Biochemist: The target is zebrafish WD repeat domain-containing protein 83 (wdr83): MAFPQPRPQAPQLPQHLWRTVDCQQGAVRAVRFNADGNYLLTCGSDKSLKLWSVSRGTLLKTYSGHGYEVLDADGSYDNSQLCSCSSDKTVILWDVASGQVTRKLRGHAGKVNCVQFNEEATVMLSGSIDGTVRCWDTRSRRMEPIQILDESQDGISSLKVSEHELLTGSVDGRVRRYDLRMGQLQVDYIGSPITCVCFSRDGQCTLSSSLDSTVRLLDKSTGEMLGEYSGHVNKGYKLDCCLTDKDTHVLSCSEDGHVYYWDLVEGSLTLKLPVGKAVVQSLSFHPTEPRLLTSMEGRVQVWGAEPEDAAENES

The starting binder is a nanobody: QVQLVETGGGLVQPGGSLRLSCTASGFTFALYWMNWVRQAPGKGLEWLSGISATHTWTYYADSVKGRFTISRDNAKNTLYLQMNSLQPDDTAVYFCARLPDEWEIFSGYFDYWGQGTQVTVSS

Folding the sequences together gives this model.
Amino acid sequence: MAFPQPRPQAPQLPQHLWRTVDCQQGAVRAVRFNADGNYLLTCGSDKSLKLWSVSRGTLLKTYSGHGYEVLDADGSYDNSQLCSCSSDKTVILWDVASGQVTRKLRGHAGKVNCVQFNEEATVMLSGSIDGTVRCWDTRSRRMEPIQILDESQDGISSLKVSEHELLTGSVDGRVRRYDLRMGQLQVDYIGSPITCVCFSRDGQCTLSSSLDSTVRLLDKSTGEMLGEYSGHVNKGYKLDCCLTDKDTHVLSCSEDGHVYYWDLVEGSLTLKLPVGKAVVQSLSFHPTEPRLLTSMEGRVQVWGAEPEDAAENES
Amino acid sequence: QVQLVETGGGLVQPGGSLRLSCTASGFTFALYWMNWVRQAPGKGLEWLSGISATHTWTYYADSVKGRFTISRDNAKNTLYLQMNSLQPDDTAVYFCARLPDEWEIFSGYFDYWGQGTQVTVSS
Repeated sequence: MAFPQPRPQAPQLPQHLWRTVDCQQGAVRAVRFNADGNYLLTCGSDKSLKLWSVSRGTLLKTYSGHGYEVLDADGSYDNSQLCSCSSDKTVILWDVASGQVTRKLRGHAGKVNCVQFNEEATVMLSGSIDGTVRCWDTRSRRMEPIQILDESQDGISSLKVSEHELLTGSVDGRVRRYDLRMGQLQVDYIGSPITCVCFSRDGQCTLSSSLDSTVRLLDKSTGEMLGEYSGHVNKGYKLDCCLTDKDTHVLSCSEDGHVYYWDLVEGSLTLKLPVGKAVVQSLSFHPTEPRLLTSMEGRVQVWGAEPEDAAENES
Repeated sequence: QVQLVETGGGLVQPGGSLRLSCTASGFTFALYWMNWVRQAPGKGLEWLSGISATHTWTYYADSVKGRFTISRDNAKNTLYLQMNSLQPDDTAVYFCARLPDEWEIFSGYFDYWGQGTQVTVSS
């Protein structure tokens, strides 16, 4: 038997700029890795969704069909489908290869802030300023949601799905975790409008960011606060937070043009990554590698843990 | 067509109270954060207070905290401002204003404004 080794003293954090992509989409409201981390999605205030190769930094396809800004998007596990949501109050399901709209789903009473597939891509979930989460069957030709969750007392800002659980963040200052099999609901009161939620990679914790410029880590089963991370600026924007690929650090966007990294356990600031001089609105962490996407205005940047290996040659 | 109409202004003595109303039409009122802003004679605009779409959150400028109370009735599409302990320097035109995006609450940009109602505090 061997005991686990301590983490490396210099953890691999994405702090080296690999690529800058000028998306030409107006402001990029959200940036997302696909499931395997080889592609990225950009959600434009110009009403477009774009798909890019991460490694080459090249545009692969543009998806046009929303009537207003695109606010969030997700790719299916098999790379065959995309979903997106918009200020036009709709959710769109796209066929990746053809670029055609498969479904345009109406029913939300206001802008749709967040959207995600479940793991099998059999369901899309969307959250809206109207305070509802709607569940849509991707395989059905029916245009009605299969379920509506209306527990929230204000708008839904963020949602994430893991296995049979749905995590939501609301403007009402609450994080909600639904067990979709058993119909159970756990509510954690944060006390400030929630901007982003996510699960830890090991599934034991939840992370939330809120407009009191604080990111909080909670034990999923007990609701106990395990960590609190501050020093960044989040006072009036829907900013993203996340955990690193190995759950070693907490990240947050900031209105001061940086991405903040805190040690998960110690809570100390490890890195204040300068992205630029405007609000860093969105980030996405690679599923398995220390690689980060950031968006600031109309620009997306790809960050890696070391200088890009292709530049090791002597020239 | 978005419309915001303020009522309830008038003349009041120092120490008095007034309640302002703002009636909204042409949009889904319950989905928008709403604000009160004032302009004193010869001065710039001063943000006073804001309220979230379902009244979960209220915000106040330091100058009015404890004296003014913002509220809303989404069934009546109406925003309110209860003003207590009024003083002569509260004399201004008072506007209600709509916040276009709930995530830019301190941007200072409001996309629709009412015509305003005059409040005069004098003895």

What is the site like?

Structural biologist: It is mostly loops, with a few strand residues. The target offers nonpolar surface at I129, V171, P193 and L211, acids including D130, D154 and D172, and bases including R29 and K111. Numbering runs sequentially along each chain, with no antibody scheme. All structures and outcomes here are computed, and none is measured.

Biochemist: The first mutant changes the binder's CDR2: T to Y at position 54 and W to T at position 57. What happens?

Structural biologist: It is predicted to diminish binding, so the start remains the parent, meaning the best design so far. Neither has a reliable placement on the target, so contacts cannot explain the difference.

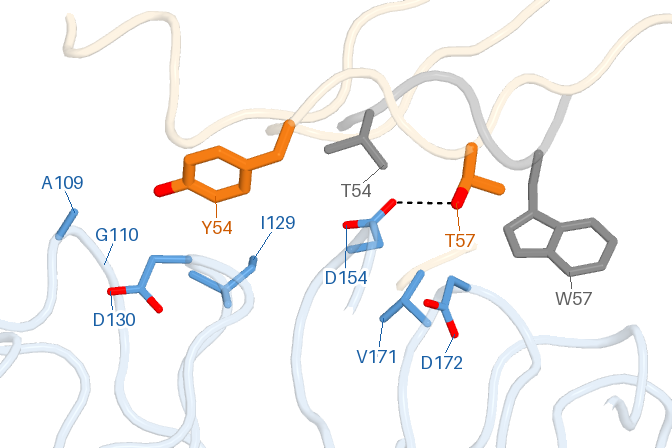
T to Y at 54 and W to T at 57, with old side chains gray, new ones orange and target residues, including I129, D154 and V171, blue. These views use one predicted model apiece and draw its polar contacts as dashes; the text goes by what most predictions agree on, which may be fewer bonds.

Biochemist: What about L to N at position 31 in CDR1, with W to A at position 103 in CDR3?

Structural biologist: The calculation disfavors it, and the parent stays. Again, the binder's position is too uncertain to support a structural reason.

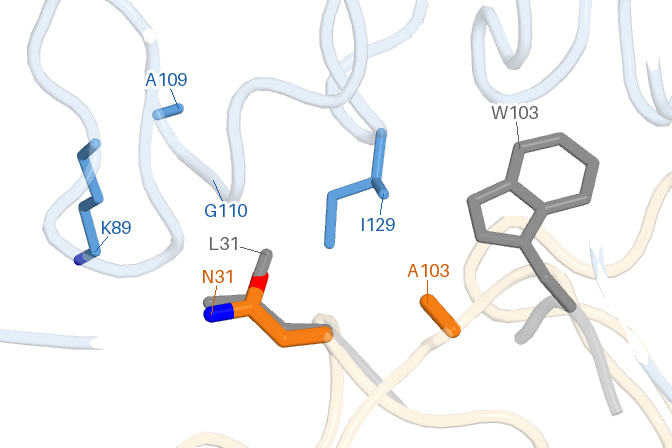
L to N at 31 and W to A at 103, with the old binder overlaid on the new pose, near target K89, A109, G110 and I129.

Biochemist: And L to T at position 31, with A to S at position 53 in CDR2?

Structural biologist: This is predicted to boost binding greatly and becomes the parent. The binder now adopts a definite pose, with its T31 against target A109, G110, I129 and D130, and its S53 grazing I129 and D154. A small, partly polar threonine may suit that mixed surface better than leucine, though neither mutation can be credited alone.

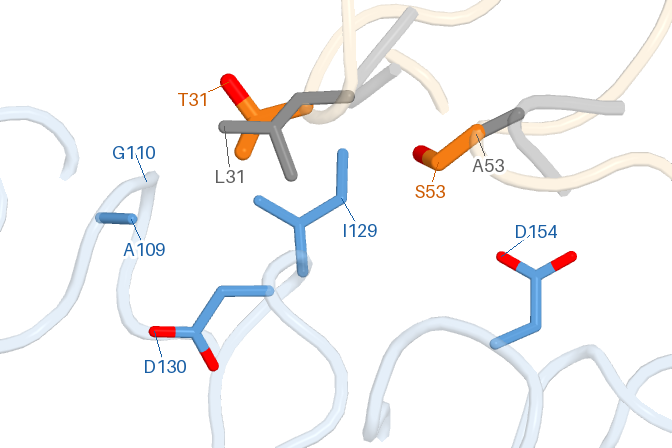
L to T at 31 and A to S at 53, with target A109, G110, I129, D130 and D154.

Biochemist: How does T to Y at position 31 fare with W to L at position 103?

Structural biologist: It is strongly disfavored. In the parent, T31 fits against the target and W103 lies among target S157, V171, L211, Y237 and K238. The mutant has no dependable pose. Tyrosine may crowd the first spot, and leucine may underfill the second.

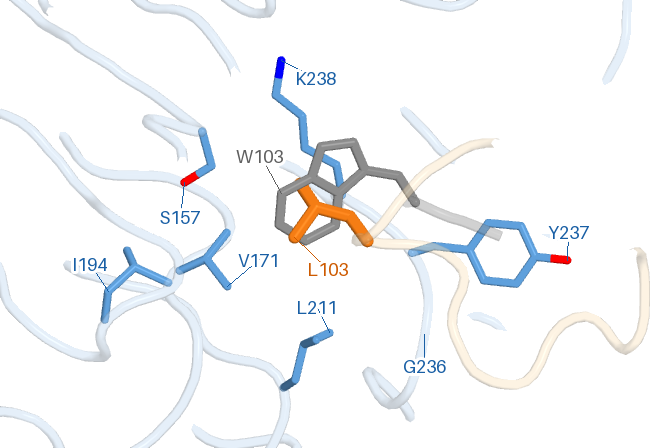
W to L at 103, with target S157, V171, L211, Y237 and K238.

Biochemist: Take T to W at position 28 in CDR1, plus W to L at position 57.

Structural biologist: Predicted binding diminishes sharply. The parent's T28 only brushes target A109, while its W57 rests on P193 and L211. The mutant cannot be placed reliably, perhaps because of added bulk at 28, the lost aromatic face at 57, or both.

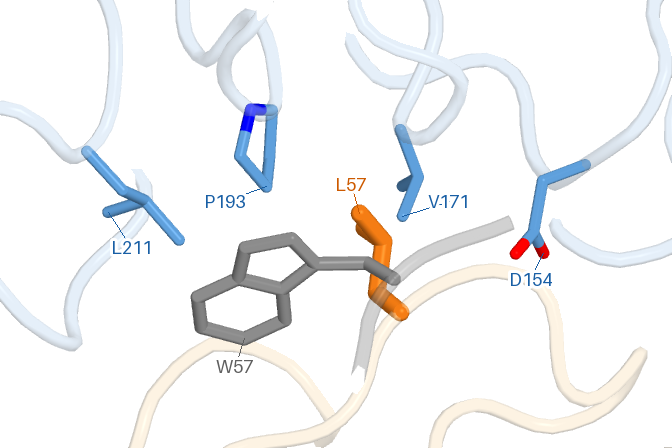
W to L at 57, with target D154, V171, P193 and L211.

Biochemist: What comes of W to I at both positions 57 and 103?

Structural biologist: The calculation strongly disfavors that pair and finds no settled pose. Both parent tryptophans touch target L211 and nearby residues. Isoleucine is also hydrophobic, so size or flatness probably matters in at least one position.

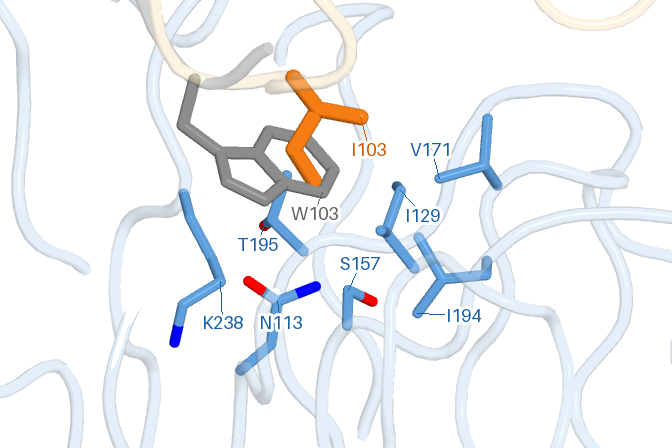
W to I at 103, with target residues including S157, V171 and K238.

Biochemist: Within CDR2, what about H to G at position 55 and W to Y at position 57?

Structural biologist: This mutant is favored, and both mutations carry forward. Binder Y57 lies on target P193 and L211 as tryptophan does, and G55, like histidine, only skims D154. The backbones of binder T54 and T56 gain hydrogen bonds to D154, although binder D101 comes near the like-charged target E69. Glycine may let the loop settle around D154, but its effect is not isolated.

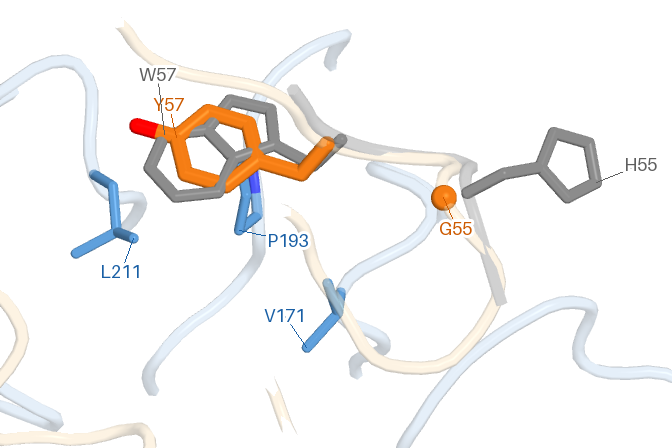
H to G at 55 and W to Y at 57, with target V171, P193 and L211.

Biochemist: What does E to R at position 104 in CDR3 do?

Structural biologist: On its own, it is predicted to diminish binding greatly. The parent's E104 forms a salt bridge with target R29, makes a backbone-to-backbone hydrogen bond with G236 and leans on Y237. With arginine, the pose becomes uncertain, plausibly because attraction to R29 turns into repulsion.

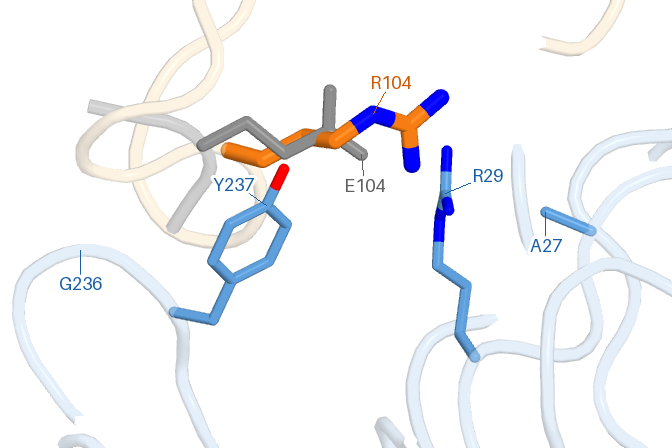
E to R at 104, with target A27, R29, G236 and Y237.

Biochemist: And G to H at position 55, with T to D at position 56?

Structural biologist: That is heavily disfavored, with no trustworthy placement. The parent's T56 nestles against target Q153, D154 and D172, and hydrogen bonds to D154 through both side chain and backbone. Aspartate would bring negative charge to this acidic patch. It is the likelier cause, since an earlier parent holds its pose with H55.

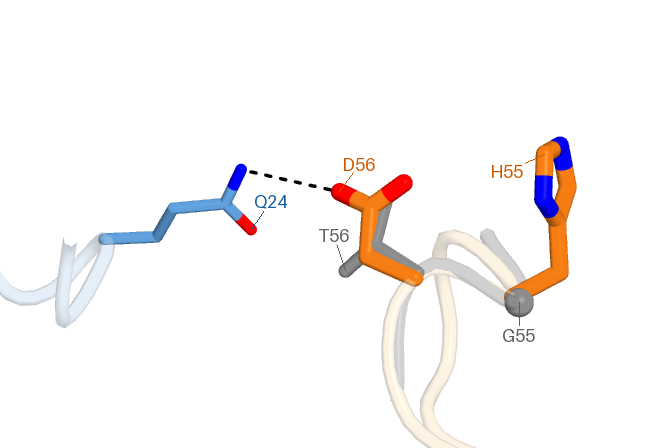
G to H at 55 and T to D at 56, with the old binder overlaid on the new pose, near target Q24.

Biochemist: How about T to G at position 54, with I to M at position 105 in CDR3?

Structural biologist: The pair is predicted to boost binding, making this the new parent. Binder G54 gives up threonine's side-chain contacts with target Q153 and D154 but keeps the backbone hydrogen bond to D154. Binder S53 and the G55 backbone now bond to D154 too, and S53 settles against I129.

Binder M105 keeps isoleucine's packing and backbone bond with target G236 and also reaches L211, while binder F106 loses contact with K235. The gain could reflect a closer-fitting CDR2, methionine's longer reach, or both.

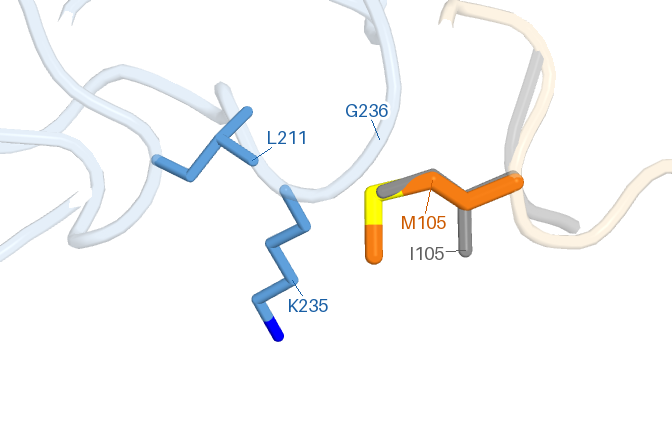
I to M at 105, with target L211, K235 and G236.

Biochemist: At those same sites, what about G to Y at position 54 and M to E at position 105?

Structural biologist: The calculation strongly disfavors them, although a pose persists. Binder Y54 keeps the backbone bond to target D154, touches D130 and D154, and bonds to the D130 backbone. However, binder S53 and G55 lose their bonds to D154, and S53 leaves I129.

Binder E105 trades target L211 and G236 for packing and a backbone bond with Y237. Binder D101 gains a salt bridge to target R29, while binder E104 presses against R29 and nears the like-charged E69. The new contacts apparently cannot offset a disturbed CDR2 or lost nonpolar packing.

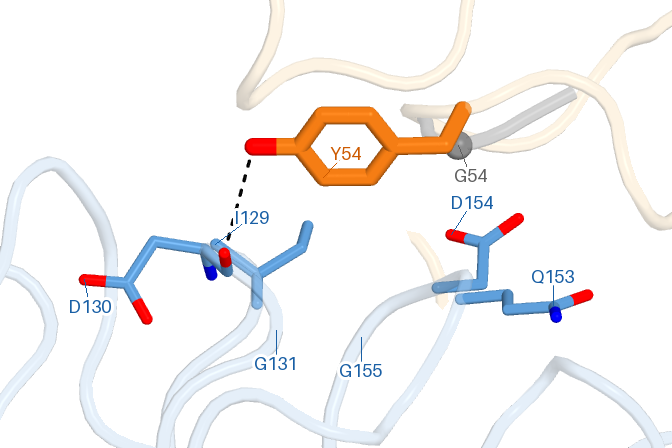
G to Y at 54, with target residues including I129, D130, Q153 and D154.

Biochemist: Consider S to I at position 52 in CDR2, with W to V at position 103.

Structural biologist: Binding is predicted to diminish steeply, and the parent stays. Its S52 hydrogen bonds to target D154, which isoleucine's side chain cannot do, and valine is probably too small to span W103's patch from V171 to Y237. The mutant has no clear pose.

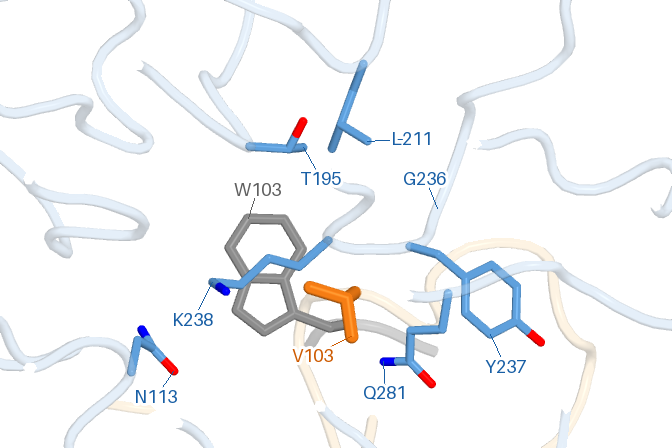
W to V at 103, with target residues including L211, Y237 and K238.

Biochemist: And S to E at position 52 alone?

Structural biologist: It is strongly disfavored and leaves the placement unresolved. Glutamate replaces the hydroxyl that bonds to target D154 with a longer, like-charged group. Both replacements at 52 are consistent with a need for a small hydrogen bond donor.

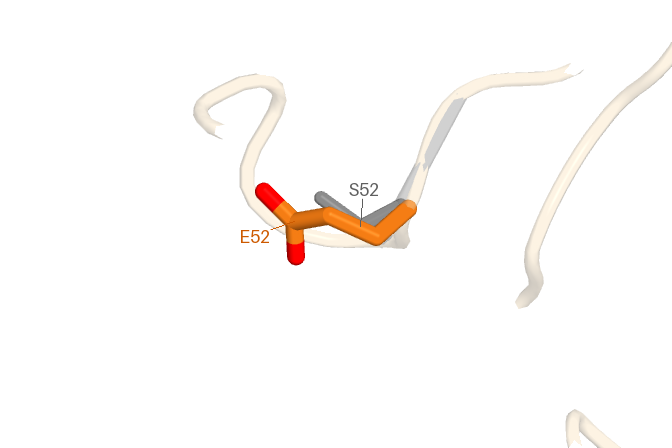
S to E at 52, with the old binder overlaid on the new pose and no target residue near enough to draw.

Biochemist: What about W to I at position 33 in CDR1, with P to Y at position 100 in CDR3?

Structural biologist: This mutant is predicted to diminish binding and is not kept. The parent's W33 rests on target V171, whereas I33 makes no consistent contact. Its P100 just grazes K111, whereas Y100 hydrogen bonds to E69.

Binder S53 gains a bond to the target's I129 backbone, D101 a salt bridge to R29, and W103 a backbone bond to Y237. But binder E102 loses its salt bridge to target K111, and M105 loses its hold on G236. The losses seem to outweigh the gains, though the contacts alone do not show why.

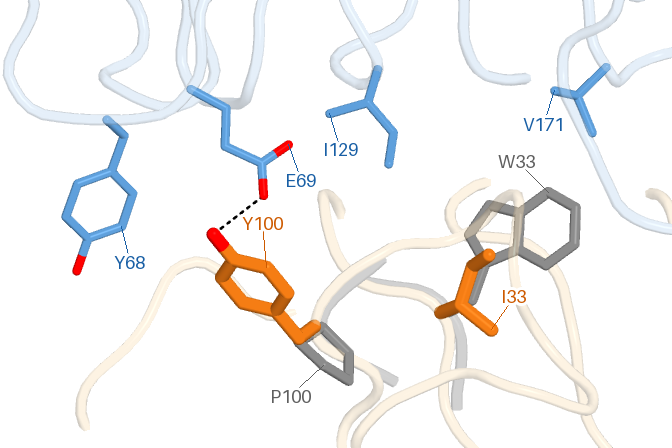
W to I at 33 and P to Y at 100, with target Y68, E69, I129 and V171.

Biochemist: Which design is best overall?

Structural biologist: The current parent, which differs from the start by carrying T31, S53, G54, G55, Y57 and M105. It is strongly favored over the start and has a confidently predicted interface. Its sequence is: QVQLVETGGGLVQPGGSLRLSCTASGFTFATYWMNWVRQAPGKGLEWLSGISSGGTYTYYADSVKGRFTISRDNAKNTLYLQMNSLQPDDTAVYFCARLPDEWEMFSGYFDYWGQGTQVTVSS

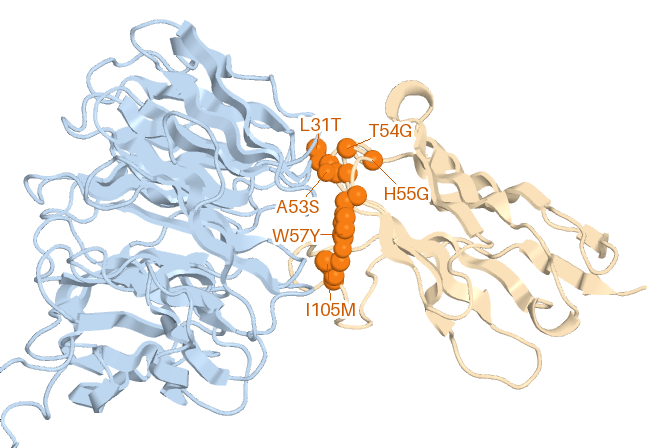
The whole final complex, with the target pale blue, the binder pale orange and side chains that differ from the start as orange spheres.

Biochemist: So what does this target want from a binder?

Structural biologist: The predictions favor a CDR2 of small, uncharged residues around target D154, with hydroxyls at binder positions 52, 53 and 56 and glycines at 54 and 55 bonding through their backbones. They favor a compact threonine at 31 beside target I129, and aromatic rings on the nonpolar surface: binder W33 on V171, Y57 on P193, and W103 among V171, L211 and Y237. In CDR3, they favor acids at 101 and 102 for target K111 and at 104 for R29, with methionine at 105 reaching L211.

The clearest things to avoid are arginine at 104 and glutamate at 52, each disfavored on its own. Less certainly, because the evidence comes from paired mutations, the predictions argue against acids at 56 or 105, tyrosine at 31 or 54, and smaller, nonaromatic side chains at 33, 57 or 103.